# Mutating a minibinder against Pc13g00840 protein

The binder covers a patch of strands and loops on Pc13g00840 protein, from leotiomyceta, where leucine, valine and tyrosine side chains lie beside small residues such as glycine, alanine and serine. All structures and binding outcomes here are computed rather than measured.

Target sequence: MDDHITQRLSIIIKNNLHQSGAIAVRNTLVTRGAPYNRCRKPTLMAPEDVNKLVICHGEEGTASFCGSAVYGLGVEGSLDLYHGDARIASLHWNGPWARTGNQFEATNVNSAKYLVNISGIPSHGILGDVSVIVTEVAC

Starting binder, 64 residues: DEEFERELLFNFFFSDTLEELAEKIKRISKEPRKSARKLRKRLARYGIDDDEMFEKLMREIDKA

Backbone model:
Amino acid sequence: MDDHITQRLSIIIKNNLHQSGAIAVRNTLVTRGAPYNRCRKPTLMAPEDVNKLVICHGEEGTASFCGSAVYGLGVEGSLDLYHGDARIASLHWNGPWARTGNQFEATNVNSAKYLVNISGIPSHGILGDVSVIVTEVAC
Amino acid sequence: DEEFERELLFNFFFSDTLEELAEKIKRISKEPRKSARKLRKRLARYGIDDDEMFEKLMREIDKA
């Protein structure tokens, strides 16, 4: 009858910068689905709570999003990554409820200063864990 | 309470069917219909406002 997909996305951001300083999340927009705290007792978050994520030097941070099987809702949204006052990149994701194609991309990358490496994603199905590794452009 | 309403939201996103969601609401709430109305109000924040879905949920809650 249908191949419905209960979307779950975890964006795992690794701060691999040589310079000290944190990566901050800003301007989170969630157009489909909801953010949540993926821990032992997961809880739903507001989009503005995602903006509280700070990834310290040499560490990883996770922003997680869920769709809804009862409503047939995938995940879709965007957020920005910042290093101080400098924007590193914008991230955009779309994991639909139907078995249409998945999207996960970095846009507006400040490629003069940063490299943003995104792990491979499944073209269809549950997006799952997506790694985003931020490094500096070699001098 | 805020914690209880967050649990309602979690159950909405982490249930596989309306039947499962209804059972969870009945388990955690003394007033399941009232709790479902609170859930509906909270879901509007996420762009979810669907009369048909809510009516189905209420029917599942009313089952013995």

The binder's first helix lies across target Leu44, Cys66, Ser68 and Val70, while later segments meet target Ala34, Tyr71 and Leu73. Mutations are always in the binder. Each variant is compared with the baseline, the best design so far, and its mutations carry forward only if it becomes the new baseline.

## Phe13 to His

Q: Phe13, in helix 1, rests against target Gly33, Ala34, Leu44, Cys66 and Ser68, and its backbone hydrogen-bonds to target Arg8. Does the histidine variant retain less predicted affinity than the baseline?

A: Yes, far less, and no reliable bound arrangement emerges. Histidine is smaller and more polar than phenylalanine, so it probably suits this largely nonpolar site poorly.

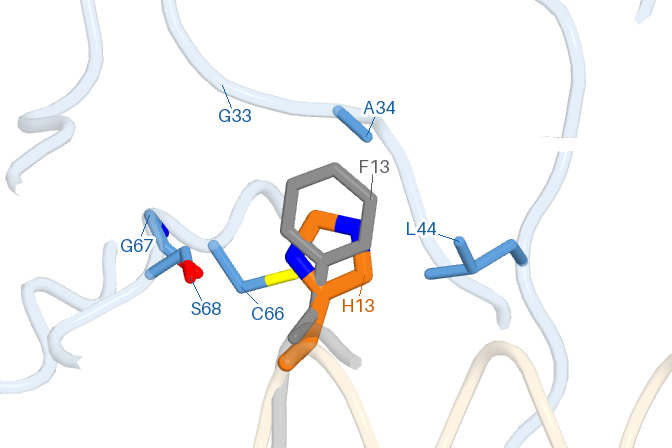
Phe13 to His, with the old side chain gray, the new one orange, and target residues including Ala34, Leu44 and Cys66 blue. In every panel, a dashed line is a polar contact in that particular model; some don't hold up in repeat predictions, and the text doesn't count them.

## Phe12 to Thr, Phe13 to Glu, Thr17 to Trp

Q: Beside Phe13, Phe12 covers target Ser68, Val70 and Tyr71, while loop residue Thr17 grazes target Val70. Is this variant predicted to be the better binder?

A: No, it is predicted far worse, with no dependable placement. Removing two rings and pushing a charge into a nonpolar site could explain this, though the effects cannot be separated.

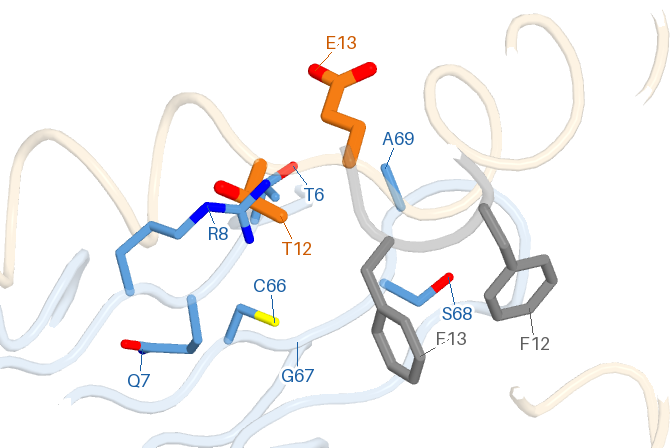
Phe13 to Glu and Phe12 to Thr, overlaid on the baseline pose near target Arg8, Cys66 and Ser68.

## Leu9 to Ile, Phe13 to Thr, Phe14 to Asp

Q: In helix 1, Leu9 and Phe13 share target Leu44, and Phe14 meets target Arg8, Tyr36 and Cys66. How does predicted affinity change with these mutations?

A: It falls steeply, leaving the complex uncertain. Threonine and aspartate offer much less nonpolar surface than the rings they replace, and neither favors a helix, so packing and folding may both suffer.

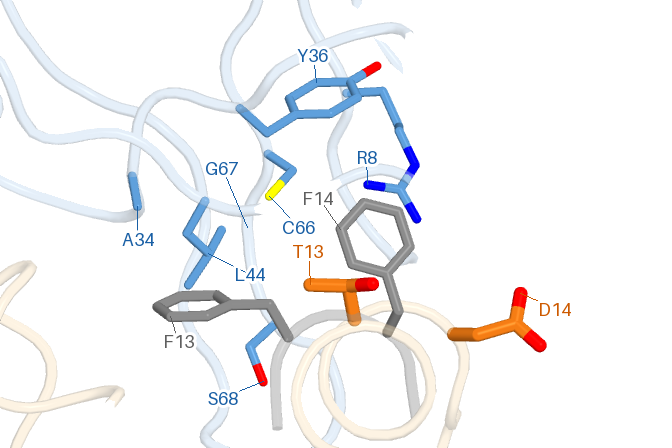
Phe13 to Thr and Phe14 to Asp, near target Tyr36, Leu44 and Cys66.

## Leu9 to Glu, Phe14 to Tyr, Arg45 to Glu

Q: Leu9 contacts target Leu44, Phe14 lies against target Tyr36, and Arg45 in helix 3 brushes target Ala46. With these mutations, would modelled binding get stronger?

A: No, it would weaken greatly, with no clear docking position even though Phe13 remains. A charge beside target Leu44 or the added hydroxyl may disturb packing, but neither is tested alone.

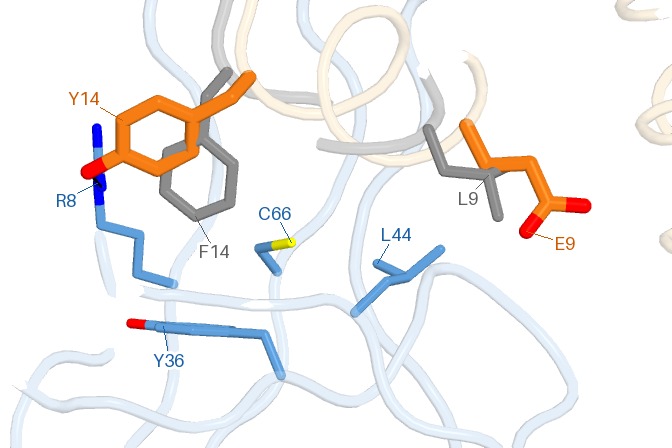
Phe14 to Tyr and Leu9 to Glu, with target Arg8, Tyr36, Leu44 and Cys66.

## Arg6 to Met, Phe13 to Leu, Asp50 to Asn

Q: Arg6 in helix 1 skims target Leu44, which Phe13 also contacts, and loop residue Asp50 leans on target Tyr71. Are these mutations a predicted gain or loss for binding?

A: A large loss, without a trustworthy pose. Leucine is hydrophobic but lacks a broad, flat face, so shape may matter at position 13, although the other mutations could contribute.

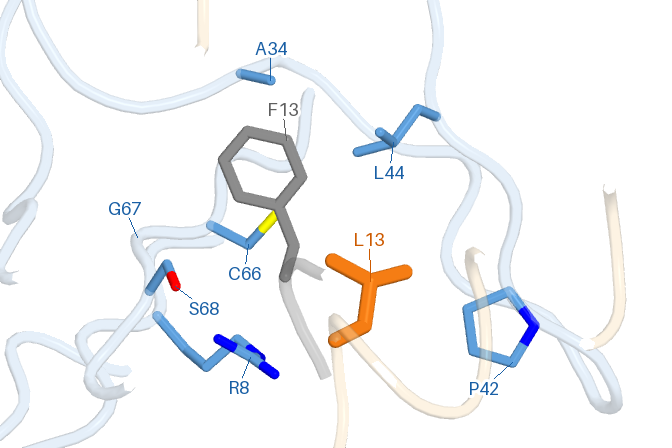
Phe13 to Leu, among target Ala34, Leu44, Cys66 and Ser68.

## Arg6 to Val, Phe13 to Lys, Phe14 to Tyr

Q: Arg6 only just reaches target Leu44, while Phe13 and Phe14 both meet target Cys66. Suppose all three change: what happens to predicted binding?

A: It decreases sharply, and the binder cannot be placed reliably. Burying lysine's charge is a plausible cost, and valine may also weaken the helix.

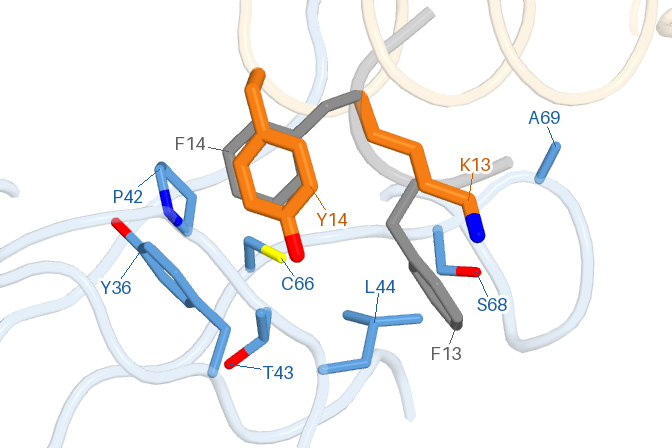
Phe13 to Lys and Phe14 to Tyr, near target Tyr36, Leu44 and Cys66.

## Arg6 to Ser, Leu9 to Tyr, Phe12 to Ile

Q: Leu9 and, marginally, Arg6 touch target Leu44, while Phe12 lies over target Val70 and Tyr71. Does this variant retain less predicted affinity?

A: Yes, much less, and its contacts are unresolved. Tyrosine might crowd position 9, or isoleucine might fail to cover the target loop as a ring does.

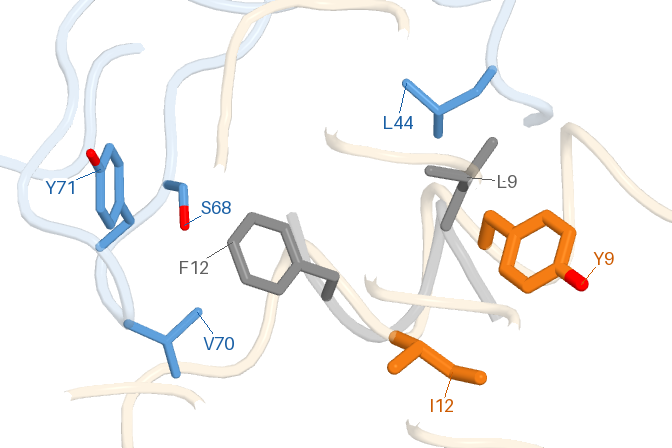
Phe12 to Ile and Leu9 to Tyr, overlaid on the baseline pose beside target Leu44, Val70 and Tyr71.

## Asp16 to Met, Tyr46 to Ile, Asp49 to Leu

Q: Tyr46 in helix 3 contacts target Ala34 and hydrogen-bonds to the backbone of target Met45. In the binder's loops, Asp16 grazes target Ala69 and Val70, and Asp49 has no regular partner. Is this variant predicted to bind better?

A: No, far worse, with no credible complex. Isoleucine cannot supply tyrosine's ring or hydrogen bond, and replacing two aspartates might unsettle the loops.

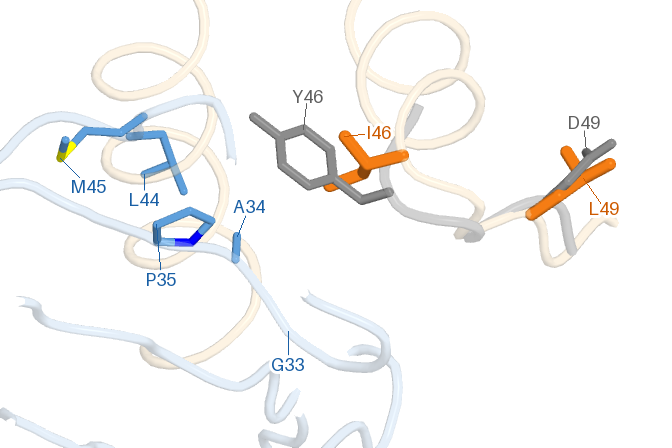
Tyr46 to Ile and Asp49 to Leu, overlaid on the baseline pose near target Ala34, Pro35 and Met45.

## Arg6 to Gln, Phe13 to Tyr, Asp16 to Asn

Q: Phe13 sits among target Gly33, Ala34 and Cys66, while Arg6 and Asp16 make only glancing contacts. How does predicted affinity respond to these mutations?

A: It falls. Gln6 hydrogen-bonds to the backbone of target Leu44, and Asn16 to target Thr6. Tyr13 stays in the site, gaining target Gly67 but losing target Gly33 and Arg8. Binder Phe10 also loses target Leu44, and binder Tyr46 its hydrogen bond. The extra hydroxyl may shift the binder enough to outweigh the new bonds.

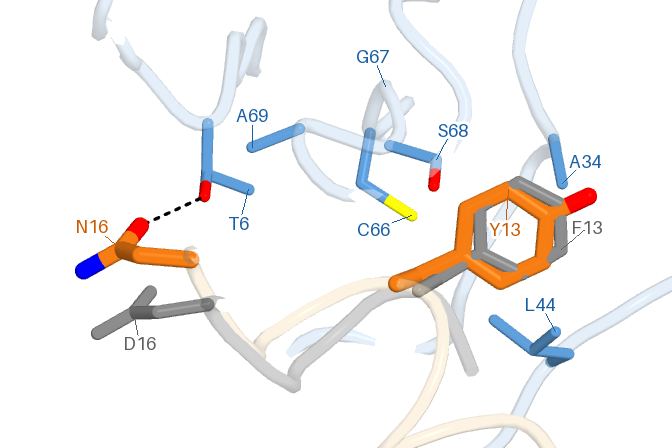
Phe13 to Tyr and Asp16 to Asn, with target Thr6, Ala34, Cys66 and Gly67.

## Phe13 to Lys

Q: Phe13 spans target Ala34, Leu44 and Cys66. If the binder carried lysine here, with nothing else changed, would predicted binding strengthen?

A: No, it would weaken drastically, leaving no convincing pose. This mutation suffices alone, probably because a flexible, charged chain replaces a ring in nonpolar surroundings.

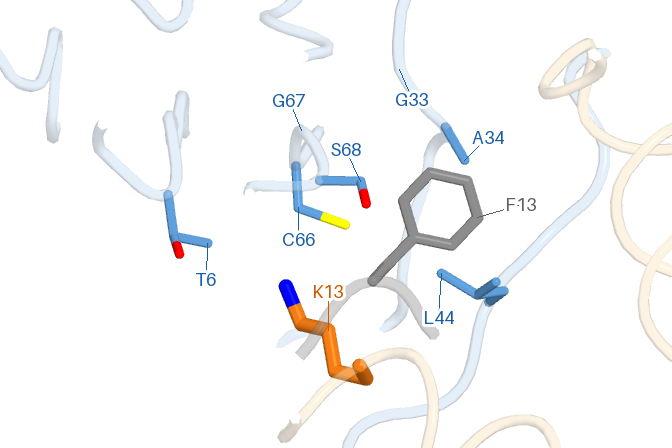
Phe13 to Lys, among target Gly33, Ala34, Leu44 and Cys66.

## Phe10 to Glu

Q: Phe10, in helix 1, lies against target Pro42 and Leu44. Would glutamate be a gain or a loss for predicted binding?

A: A gain, and Glu10 enters the baseline. It contacts target Thr43 and Leu44 and hydrogen-bonds to the latter's backbone. Binder Phe14 trades target Arg8 and Cys66 for target Pro42 and Thr43, and Phe13 loses its bond to target Arg8. An exposed backbone can offer a polar partner even at a hydrophobic residue, which may be why glutamate suits this spot.

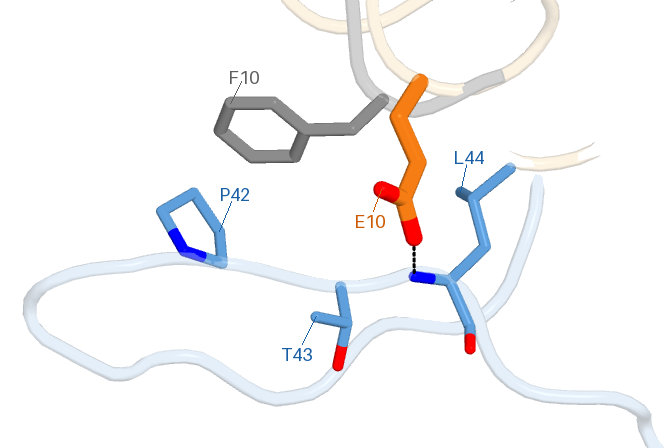
Phe10 to Glu, beside target Pro42, Thr43 and Leu44.

## Leu9 to Phe, Phe12 to Gln, Ile48 to Leu

Q: Leu9 now only brushes target Leu44. Phe12 and loop residue Ile48 share target Tyr71, and Ile48 also reaches target Leu73. What happens to predicted binding when all three change?

A: It decreases greatly, with no well-defined complex. Losing the Phe12 ring is a likely contributor, though added bulk at position 9 could also matter.

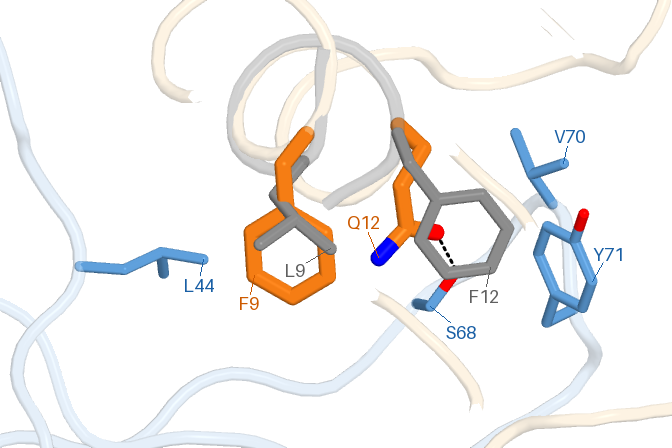
Phe12 to Gln and Leu9 to Phe, with target Leu44, Ser68, Val70 and Tyr71.

## Phe12 to Gln, Ile48 to Val, Asp50 to Glu

Q: All three original residues touch target Tyr71. Does this variant retain less predicted affinity?

A: Yes, far less. Gln12 hydrogen-bonds to target Ser68 through backbone and side chain, and still meets target Val70 and Tyr71. Val48 keeps isoleucine's partners, but Glu50 loses steady contact. Binder Phe13 gains target Leu73, and binder Leu43 gains target Tyr71. These additions apparently cannot repay the loss of the ring and the Asp50 contact.

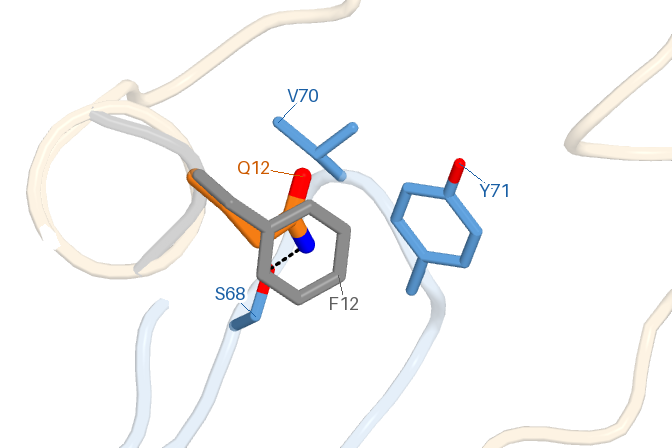
Phe12 to Gln, against target Ser68, Val70 and Tyr71.

## Leu9 to Val, Gly47 to Arg, Met53 to Phe

Q: Leu9 skims target Leu44, loop residue Gly47 has no lasting contact, and Met53 in helix 4 touches target Tyr71. Is this variant predicted to be the better binder?

A: Yes, predicted better, and all three mutations join the baseline. Val9 settles against target Leu44. Arg47 contacts target Thr31 and hydrogen-bonds to the backbone of target Val30. Phe53 covers target Val70 and Tyr71. New hydrogen bonds also link the Phe12 backbone to target Ser68 and Asp50 to target Tyr71. A broader, snugger fit is plausible, but no single mutation can take the credit.

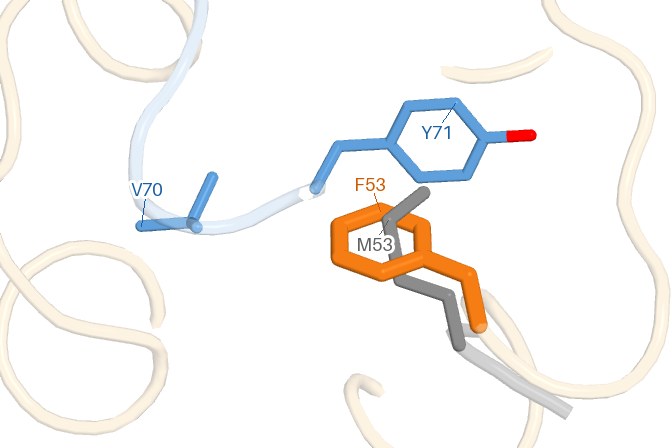
Met53 to Phe, beside target Val70 and Tyr71.

## Leu21 to Met

Q: Leu21, in helix 2, lightly touches target Val70. How does predicted affinity change with methionine?

A: It holds about steady, so Leu21 stays. Met21 engages target Val70 more fully, while Phe13 loses target Ser68, and the two effects may cancel.

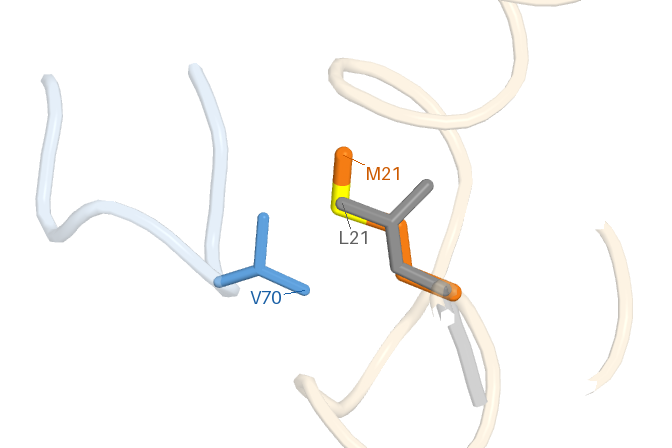
Leu21 to Met, beside target Val70.

## Phe12 to Tyr, Phe13 to Arg, Asp50 to Asn

Q: Both phenylalanines contact target Ser68 and its surroundings, and Asp50 hydrogen-bonds to target Tyr71. Would these mutations strengthen modelled binding?

A: No, it would weaken severely, and the bound position becomes uncertain. A charge at position 13 is the likeliest cause, given the result with lysine alone.

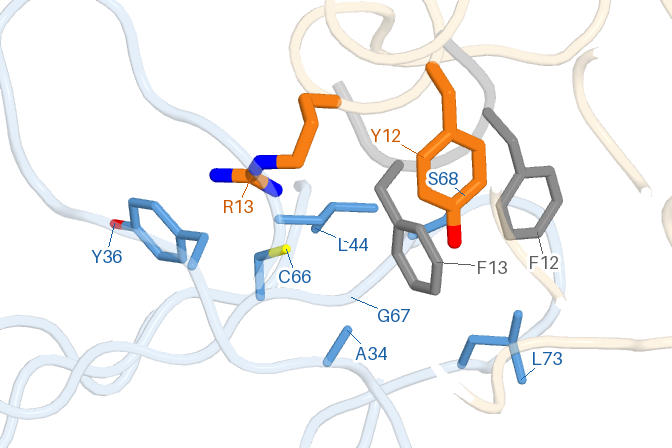
Phe13 to Arg and Phe12 to Tyr, near target Ala34, Leu44, Ser68 and Leu73.

## Glu10 to Ile, Ser15 to Leu, Asp16 to Gln

Q: Glu10 bonds to the backbone of target Leu44, while loop residues Ser15 and Asp16 graze target Ala69 and Val70. Are these mutations a predicted gain or loss?

A: Neither, so the baseline stands. Ile10 keeps target Thr43 and Leu44 without the hydrogen bond, Leu15 remains peripheral, and Gln16 bonds to target Thr6. Binder Phe13 and Phe14 regain target Arg8, though Phe14 leaves target Thr43 and Leu44. The Glu10 bond seems replaceable when other contacts compensate.

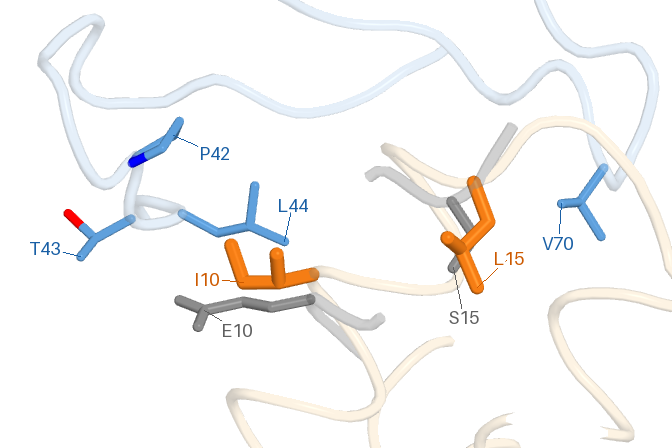
Glu10 to Ile and Ser15 to Leu, with target Pro42, Thr43, Leu44 and Val70.

## Lys41 to Glu, Arg45 to Gly, Ile48 to Val

Q: Lys41 and Arg45, in helix 3, have no persistent target partners, and Ile48 rests on target Tyr71. Suppose these mutations are introduced: what happens to predicted binding?

A: It increases, and all three enter the baseline. Val48 still touches target Tyr71, while Glu41 and Gly45 remain unengaged, so the contacts do not explain the gain.

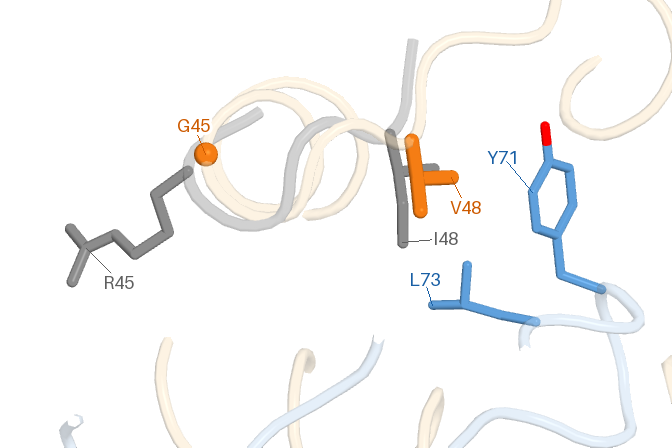
Ile48 to Val and Arg45 to Gly, with target Tyr71 and Leu73.

## Ala64 to Asn

Q: Ala64, at the binder's C terminus, makes no stable target contact. Does the asparagine variant retain less predicted affinity?

A: No, about the same, and Ala64 stays. Asn64 also lies away from the target, which probably explains the indifference.

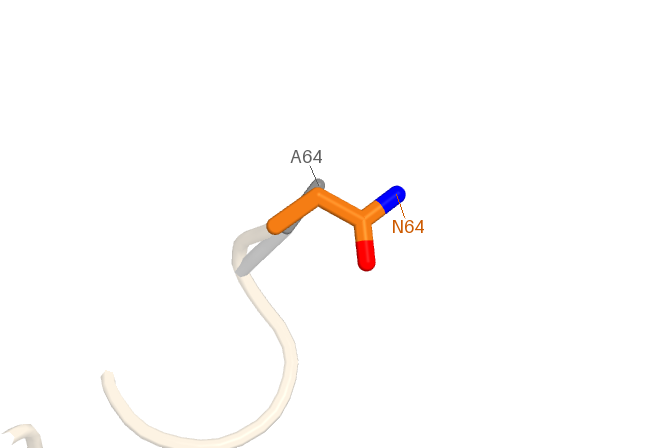
Ala64 to Asn, with no target residue near enough to draw.

## What this target wants from a binder

The best design carries Leu9 to Val, Phe10 to Glu, Lys41 to Glu, Arg45 to Gly, Gly47 to Arg, Ile48 to Val and Met53 to Phe. It is predicted to bind far better than the start, with a confidently modelled interface.

Final sequence: DEEFERELVENFFFSDTLEELAEKIKRISKEPRKSARKLRERLAGYRVDDDEFFEKLMREIDKA

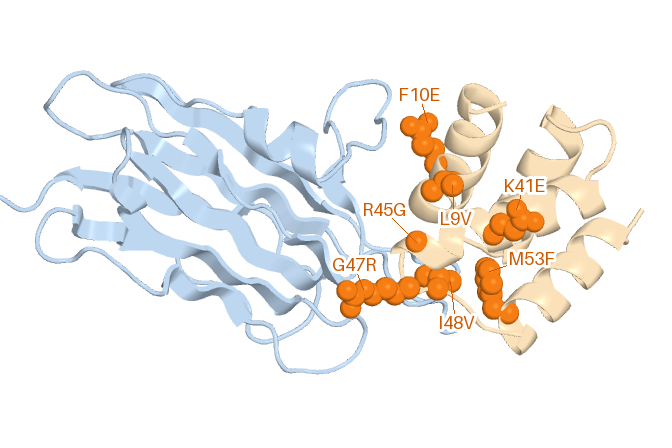
The whole final complex, with the target pale blue, the binder pale orange and side chains that differ from the start as orange spheres.

The predictions favor phenylalanines at the center of the interface. Binder Phe13 has the clearest support, in a site lined by target Gly33, Ala34, Leu44 and Cys66 through Ser68. Binder Phe12 covers target Val70 and Tyr71, and binder Phe14 meets target Tyr36 and Pro42 through Leu44. Every variant replacing either fares far worse, though always with other mutations present.

Around this core, the predictions favor a compact hydrophobic residue at binder position 9, and at position 10 a glutamate that reaches the backbone of target Leu44, although isoleucine is tolerated in combination. Binder Val48, Asp50 and Phe53 surround target Tyr71 with nonpolar packing and a hydrogen bond, while the large side chains of binder Tyr46 and Arg47 reach target Ala34 and Thr31.

The predictions argue against charged, more polar or smaller side chains at binder position 13, and against giving up the core's aromatic packing for extra hydrogen bonds.